# Side-chain changes in a nanobody against a KTSC domain-containing protein

Target, a KTSC domain-containing protein from Agrilactobacillus composti: MIQLIELKLLSQSGNIVTYEFIVESEQRGQVQYNFESGQYRVEQQTITKYPTSYLVHLIAKLAEFSNLNQFPNSYTIAWY

Starting nanobody (VHH): QVQLVESGGGLVQAGDSLRLSCAASGLNSSRSIMGWFRQAPGREREFVASILRSGEPVYGTDSVKGRFAISRDNAKNTMYLQMNSLKPEDTAVYYCAALSFETGDWHRLYWGQGTQVTVSS

The two are predicted to dock like this:
Amino acid sequence: MIQLIELKLLSQSGNIVTYEFIVESEQRGQVQYNFESGQYRVEQQTITKYPTSYLVHLIAKLAEFSNLNQFPNSYTIAWY
Amino acid sequence: QVQLVESGGGLVQAGDSLRLSCAASGLNSSRSIMGWFRQAPGREREFVASILRSGEPVYGTDSVKGRFAISRDNAKNTMYLQMNSLKPEDTAVYYCAALSFETGDWHRLYWGQGTQVTVSS
Repeated sequence: MIQLIELKLLSQSGNIVTYEFIVESEQRGQVQYNFESGQYRVEQQTITKYPTSYLVHLIAKLAEFSNLNQFPNSYTIAWY
Repeated sequence: QVQLVESGGGLVQAGDSLRLSCAASGLNSSRSIMGWFRQAPGREREFVASILRSGEPVYGTDSVKGRFAISRDNAKNTMYLQMNSLKPEDTAVYYCAALSFETGDWHRLYWGQGTQVTVSS
């Protein structure tokens, strides 16, 4: 069964991107990612209702965007 | 400084068992979420197993479920992965990951350096 997180870019200011994330088309939250330091900040606890793999995939994907120097306006993270 | 150190990997035959350990230092494992991932050459890193905040284990694929068992010893700040009935397709570098769900604070995703598991047919 494929697992999903949908991303929507809300803002980019300085070294920080802010994304809205939607887990399994159900629970919404926001994440800030500082692509200079590699640190993240989650504004809602919604993702904690899901297995640890969800937060790992979210943050790993944001790190990938940083490594590619590309922050898309929307993206769907999918994994098995 | 946060450090995750995996151990227990090795070269084994199909059908063998291995037990991986992930020892954590510099973080409180009771306030951190930990899990196992693996990466075979030329492939993306994939989720293997984690423990929910409730203590319930979660496994990535049906082929892992029933063969692998995750556990955690908070007193030792150590997470374990028991891998039974190993198959050649389990060959990968196994990584421990740790992170926090605490809202309002800045956190980092931490990875260990990995431990190689090689399963020959």

The site has two parts. The binder's CDR3 lies along the target strand containing Gln39, Tyr40 and Arg41. Residues from all three CDRs and the framework meet the target's Pro51 and its helical surface from Thr52 to Ala60.

All structures and effects on binding are computed predictions, not measurements. Numbering is sequential along each chain rather than by an antibody scheme, and residues below belong to the binder unless marked as the target's.

## Variant 1

With Ser50Gln + Val58Asp + Leu99Gln + Arg108Asn, the modelled complex seems far more loosely bound than the start. Originally, Val58 rests against target Pro51, Leu99 covers target Leu55 and Val56, and Arg108 hydrogen-bonds to the backbone of target Ser37. The variant cannot be placed reliably, so its contacts are unknown. Making two hydrophobic contact residues polar is one plausible cause.

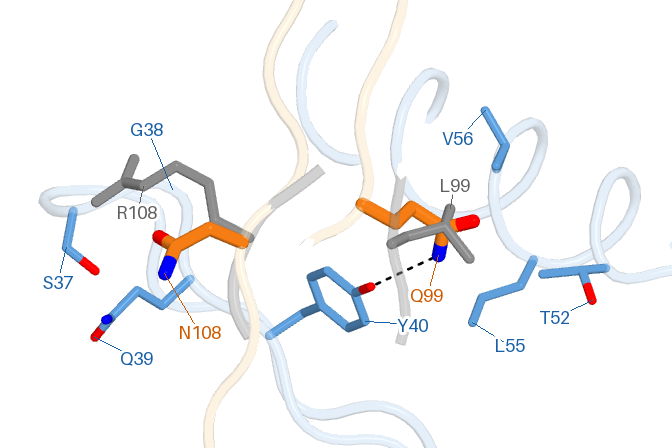
Leu99Gln and Arg108Asn near target Ser37, Gln39, Leu55 and Val56, with old side chains gray, new ones orange and target residues blue. In every panel, a dashed line is a polar contact in that particular model; the text goes by what most predictions agree on, which may be fewer bonds.

## Variant 2

In the presence of Leu52Ser + Glu102Asp + His107Gly, predicted binding appears enhanced over the start. Ser52 gives up contact with target Pro51, while Asp102 gains a hydrogen bond to target Gln39. Gly107 keeps the backbone hydrogen bond with target Tyr40, which Leu99 now reaches. Removing the histidine ring may let CDR3 settle more comfortably there. All three mutations are carried forward.

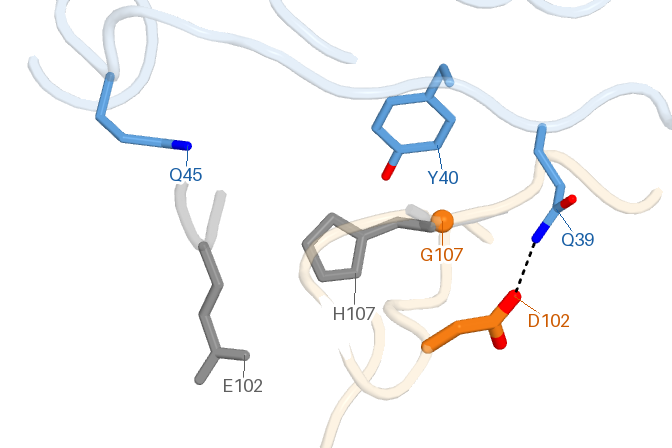
His107Gly and Glu102Asp near target Gln39, Tyr40 and Gln45.

## Variant 3

With Arg53Ser + Ser100Ala + Leu109Met, the predicted association seems to hold. Met109 covers target Ile59 and Ala60 as leucine does, and position 53 has no lasting contact either way. Position 100 loses its backbone hydrogen bond to target Tyr40, perhaps offset by a new bond from Ser50 to the backbone of target Ser53. Variant 2 remains the best design so far.

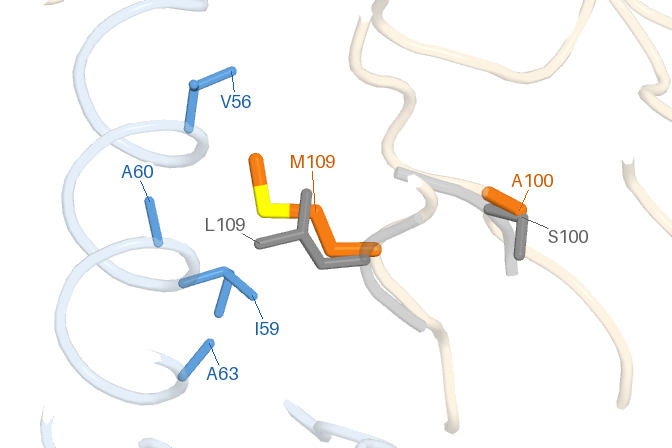
Leu109Met and Ser100Ala, with target Val56, Ile59 and Ala60.

## Variant 4

Against the target, Phe101Tyr + Asp102Asn + Asp105Leu + Gly107Thr makes for a much worse predicted binder. The ring at 101 moves from target Tyr40 to target Thr48 and Leu55, while Thr107 now lies against that tyrosine. The hydrogen bond from 102 to target Gln39 disappears, and Leu99 leaves target Ile59. These losses may outweigh new contacts made by Thr103 and Gly104.

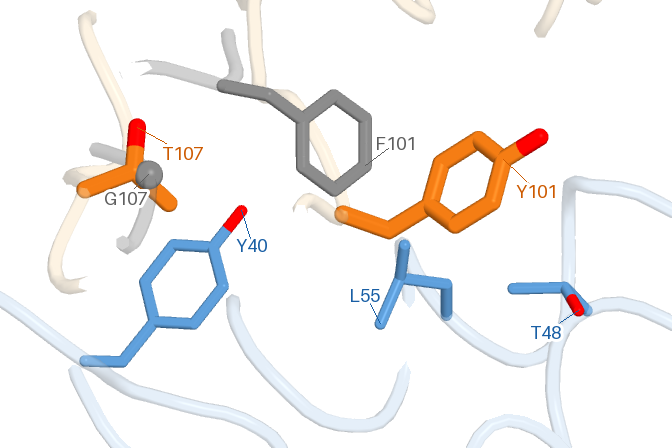
Phe101Tyr and Gly107Thr near target Tyr40, Thr48 and Leu55, with the old binder laid onto the new pose.

## Variant 5

Ser52Leu + Ser100Ala + Asp102Glu + Gly107Ala is predicted to reduce binding. Glu102 retains the hydrogen bond to target Gln39, but position 100 loses its bond to target Tyr40. Ala107 adds contact with that tyrosine, and Leu99 again leaves target Ile59. Even a methyl group at 107 may disturb the loop, although its effect is not isolated.

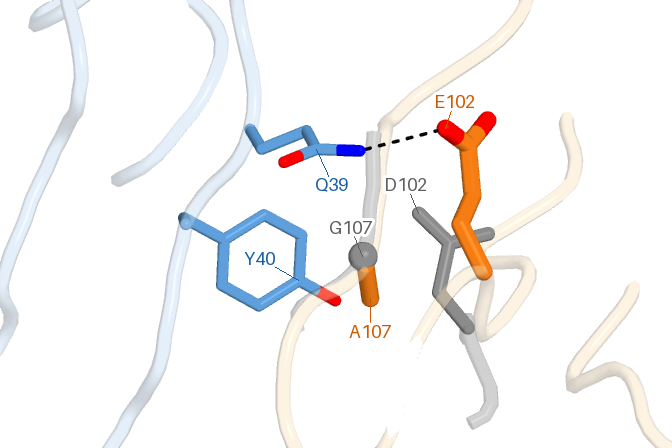
Gly107Ala and Asp102Glu near target Gln39 and Tyr40.

## Variant 6

With Ser52Ala + Pro57Thr + Asp105Gly + Leu109Met, the modelled complex seems more loosely bound. Position 52 loses only a glancing contact with target Thr52, Gly105 stays marginal, and Met109 still meets target Ile59 and Ala60. The contacts do not explain the decline. Pro57 has no stable target partner, but its rigid ring might help shape CDR2.

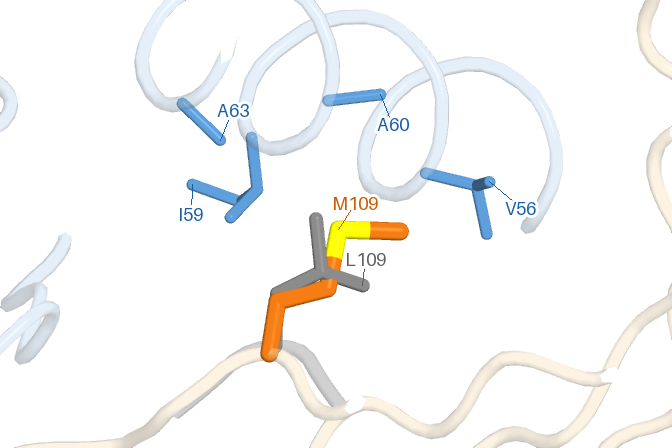
Leu109Met beside target Val56, Ile59, Ala60 and Ala63.

## Variant 7

In the presence of Ser32Ala + Gly104Thr + Asp105Gly + Leu109Met, predicted binding appears enhanced. Contacts change too little to explain it: Ala32 has no stable partner, and Thr104 only grazes target Arg41. The other two mutations also occur in variant 6, so the difference presumably lies in changing 32 and 104 or in retaining Ser52 and Pro57. All four mutations are carried forward.

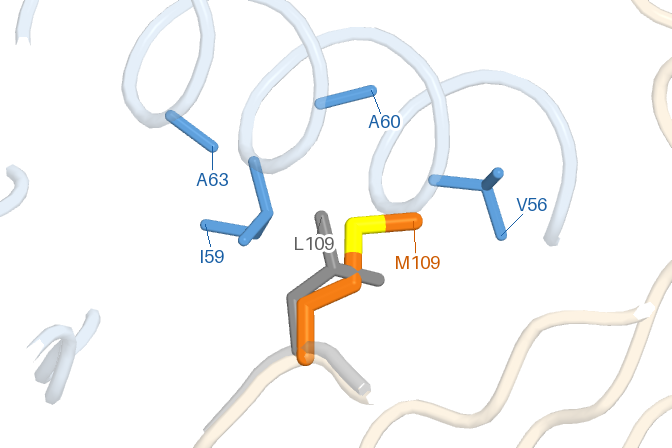
Leu109Met with target Val56, Ile59, Ala60 and Ala63.

## Variant 8

With Val58Gly + Phe101Arg + Thr104Gly, the predicted association seems to deteriorate relative to variant 7. Gly58 no longer reaches target Pro51. Phe101 lies against target Tyr40 and Leu55, whereas charged Arg101 merely brushes target Gln45. Ser50 also loses a hydrogen bond to target Thr52. New contacts elsewhere, including framework contacts with target Ala60, apparently fail to compensate.

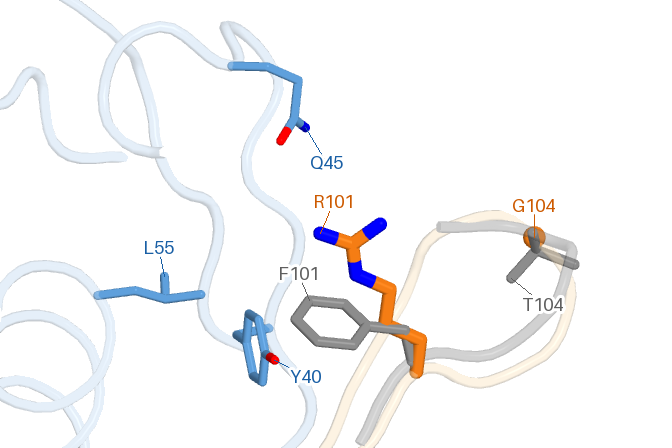
Phe101Arg and Thr104Gly, with target Tyr40, Gln45 and Leu55.

## Variant 9

Against the target, Phe101Met + Asp102Glu + Trp106Phe + Gly107Ile makes for a far worse predicted binder. Met101 loses phenylalanine's contacts, and Phe106, smaller than tryptophan, no longer reaches target Gln32. Ile107 keeps the backbone bond and extends to target Val42 and Leu55, while Leu99 leaves target Tyr40. The branched side chain may compete for space between strand and helix.

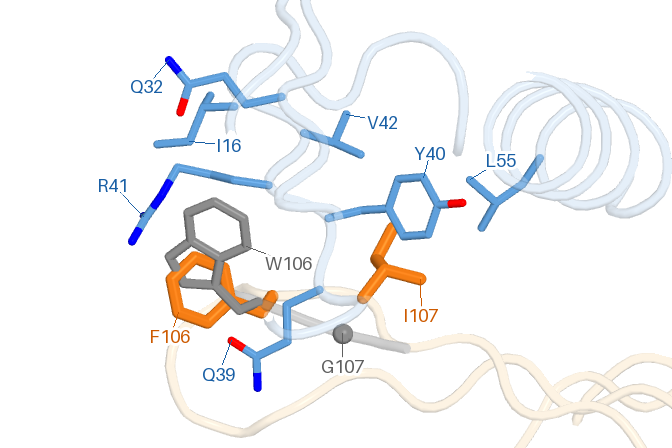
Trp106Phe and Gly107Ile near target Gln32, Tyr40, Arg41, Val42 and Leu55.

## Variant 10

Ile33Leu + Leu99Met + Arg108Tyr is predicted to reduce binding sharply. Leu33 adds contact with target Val56, and Met99 keeps all of leucine's partners. Tyr108 meets target Gln39 and Tyr40 but loses arginine's hydrogen bond to the backbone of target Ser37. That loss is a plausible cause, though the altered shapes at 33 and 99 could also fit less well.

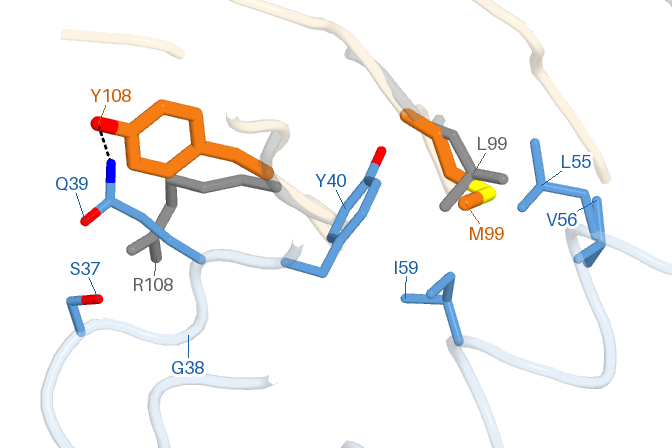
Leu99Met and Arg108Tyr near target Ser37, Gln39, Tyr40, Leu55 and Ile59.

## Variant 11

With Trp106Tyr + Gly107Ala + Met109Ile, the modelled complex seems much more loosely bound. Trp106 spans target Gln32, Gln39, Tyr40 and Arg41, while Tyr106 retains only the arginine, adding a hydrogen bond to it. Ile109 trades target Ala60 for target Tyr40, from which Leu99 and Ser100 disengage. The new hydrogen bond is probably a poor substitute for the broad indole surface.

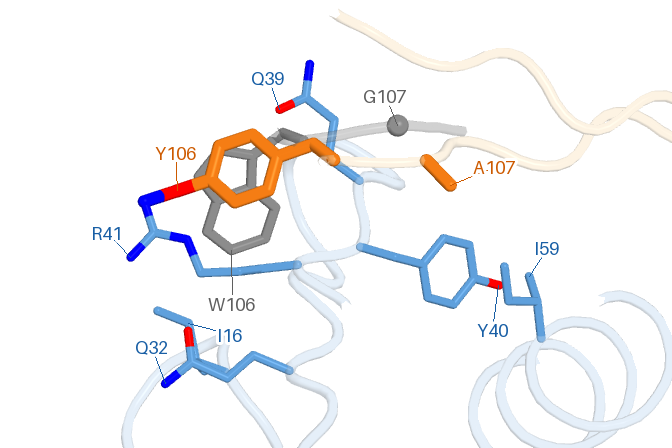
Trp106Tyr and Gly107Ala near target Gln32, Gln39, Tyr40 and Arg41.

## Variant 12

In the presence of Ser29Phe + Arg31Thr + Ser100Ala, predicted binding appears enhanced. None of the new residues holds a lasting target contact. Position 100 loses its backbone bond to target Tyr40 and Phe101 leaves target Leu55, but Asp102 and Thr104 both gain hydrogen bonds to target Gln39. The benefit may therefore be indirect, through loop arrangement. All three mutations are carried forward.

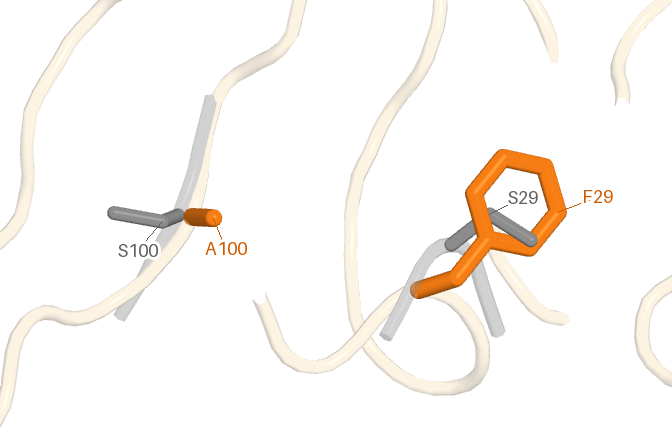
Ser100Ala and Ser29Phe, with no target residue near enough to draw.

## Variant 13

With Asn28Asp + Arg53Tyr + Val58Gly + Thr104Gly, the predicted association seems to deteriorate relative to variant 12. Gly58 loses valine's contacts with target Pro51 and Ser53, and Ser50 loses its hydrogen bonds to the helix. Gly104 swaps the bond to target Gln39 for a backbone bond to target Arg41. Variant 8 shares both glycines and also disturbs Ser50, suggesting that Val58 helps position CDR2.

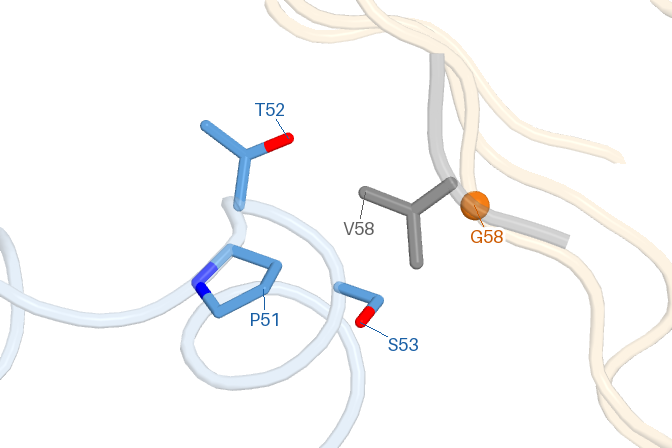
Val58Gly near target Pro51, Thr52 and Ser53.

## Variant 14

Against the target, Ser50Lys + Asp102Glu + Thr104Leu + Gly107Arg makes for a much worse predicted binder. Lys50 still bonds to target Thr52 but not to target Ser53, and positions 102 and 104 stop hydrogen-bonding to target Gln39. Arg107 lies against target Tyr40. The binder shifts, taking Phe47 off target Val56 and His57, possibly to accommodate long side chains where small ones sat.

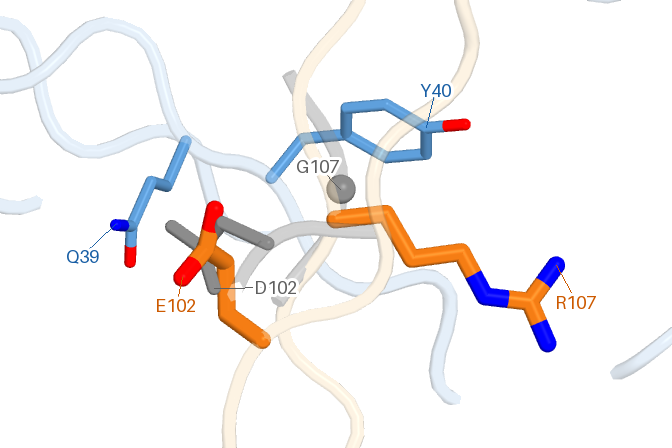
Gly107Arg and Asp102Glu near target Gln39 and Tyr40.

## Variant 15

Ile33Asn + Ser50Ile + Ser52Asn is predicted to reduce binding. Asn33 still meets target Thr52, though with a more polar surface, and Asn52 remains peripheral. Ile50 replaces serine's hydrogen bonds with nonpolar contact against target Thr52 and Val56. This end of the helix seems better served by a small hydroxyl group.

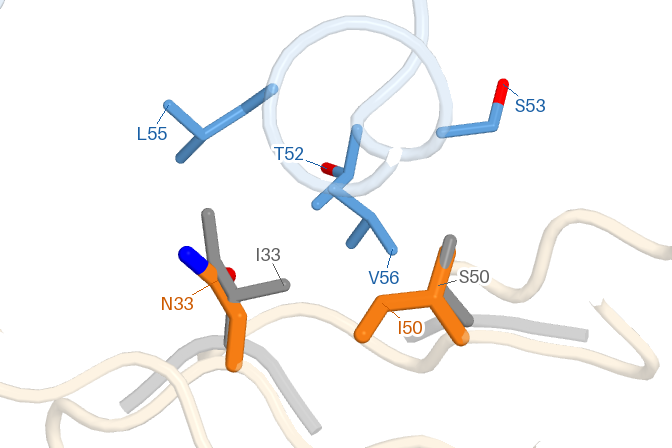
Ser50Ile and Ile33Asn near target Thr52, Ser53 and Val56.

## Variant 16

With Ser52Gly + Thr104Ile + Gly107Tyr, the modelled complex seems far more loosely bound. Ile104 lacks threonine's hydroxyl and loses the bond to target Gln39, which Arg108 also leaves. Tyr107 preserves the backbone bond with target Tyr40 and reaches target Gln44, but its bulk may unsettle the neighbouring loop residues.

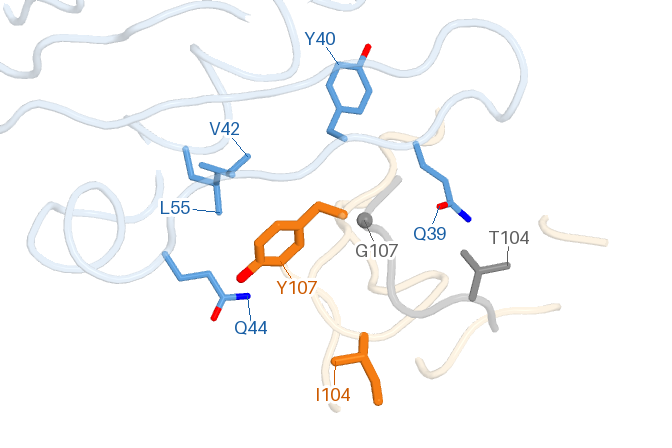
Gly107Tyr and Thr104Ile near target Gln39, Tyr40 and Gln44.

## The final design and what the target favors

Variant 12 is the best overall and is predicted to bind far better than the start. It carries Ser29Phe + Arg31Thr + Ser32Ala + Leu52Ser + Ser100Ala + Glu102Asp + Gly104Thr + Asp105Gly + His107Gly + Leu109Met.

Final sequence: QVQLVESGGGLVQAGDSLRLSCAASGLNFSTAIMGWFRQAPGREREFVASISRSGEPVYGTDSVKGRFAISRDNAKNTMYLQMNSLKPEDTAVYYCAALAFDTTGWGRMYWGQGTQVTVSS

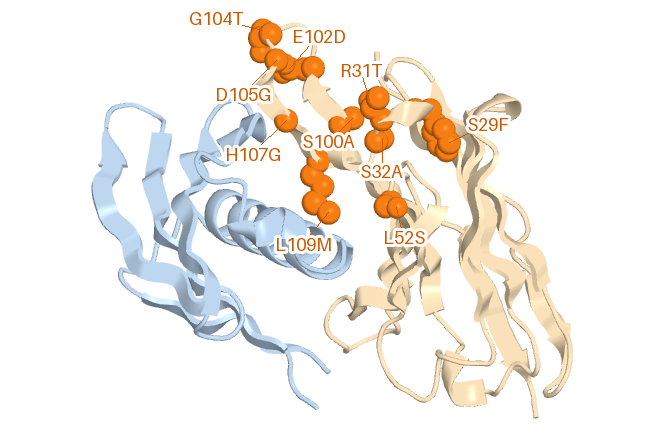
The final complex, with the target pale blue, the binder pale orange and side chains that differ from the start as orange spheres.

Because mutations always come in groups, preferences at single positions are inferences. Along the strand, the predictions favor a broad tryptophan at 106, glycine at 107 pairing its backbone with target Tyr40, and arginine at 108 reaching the backbone of target Ser37. Short polar residues, Asp102 and Thr104, suit target Gln39.

Around the helix, they favor hydrophobic cover from Ile33, Phe37, Phe47, Val58, Leu99 and methionine or leucine at 109, with a small Ser50 hydrogen-bonding to target Thr52 and Ser53.

The changes to avoid, on these predictions, are smaller rings at 106, larger residues at 50, loss of Val58 or Phe101, and any side chain at 107. Every residue tried at 107 keeps the backbone hydrogen bond, yet every variant replacing that glycine is predicted to bind less well.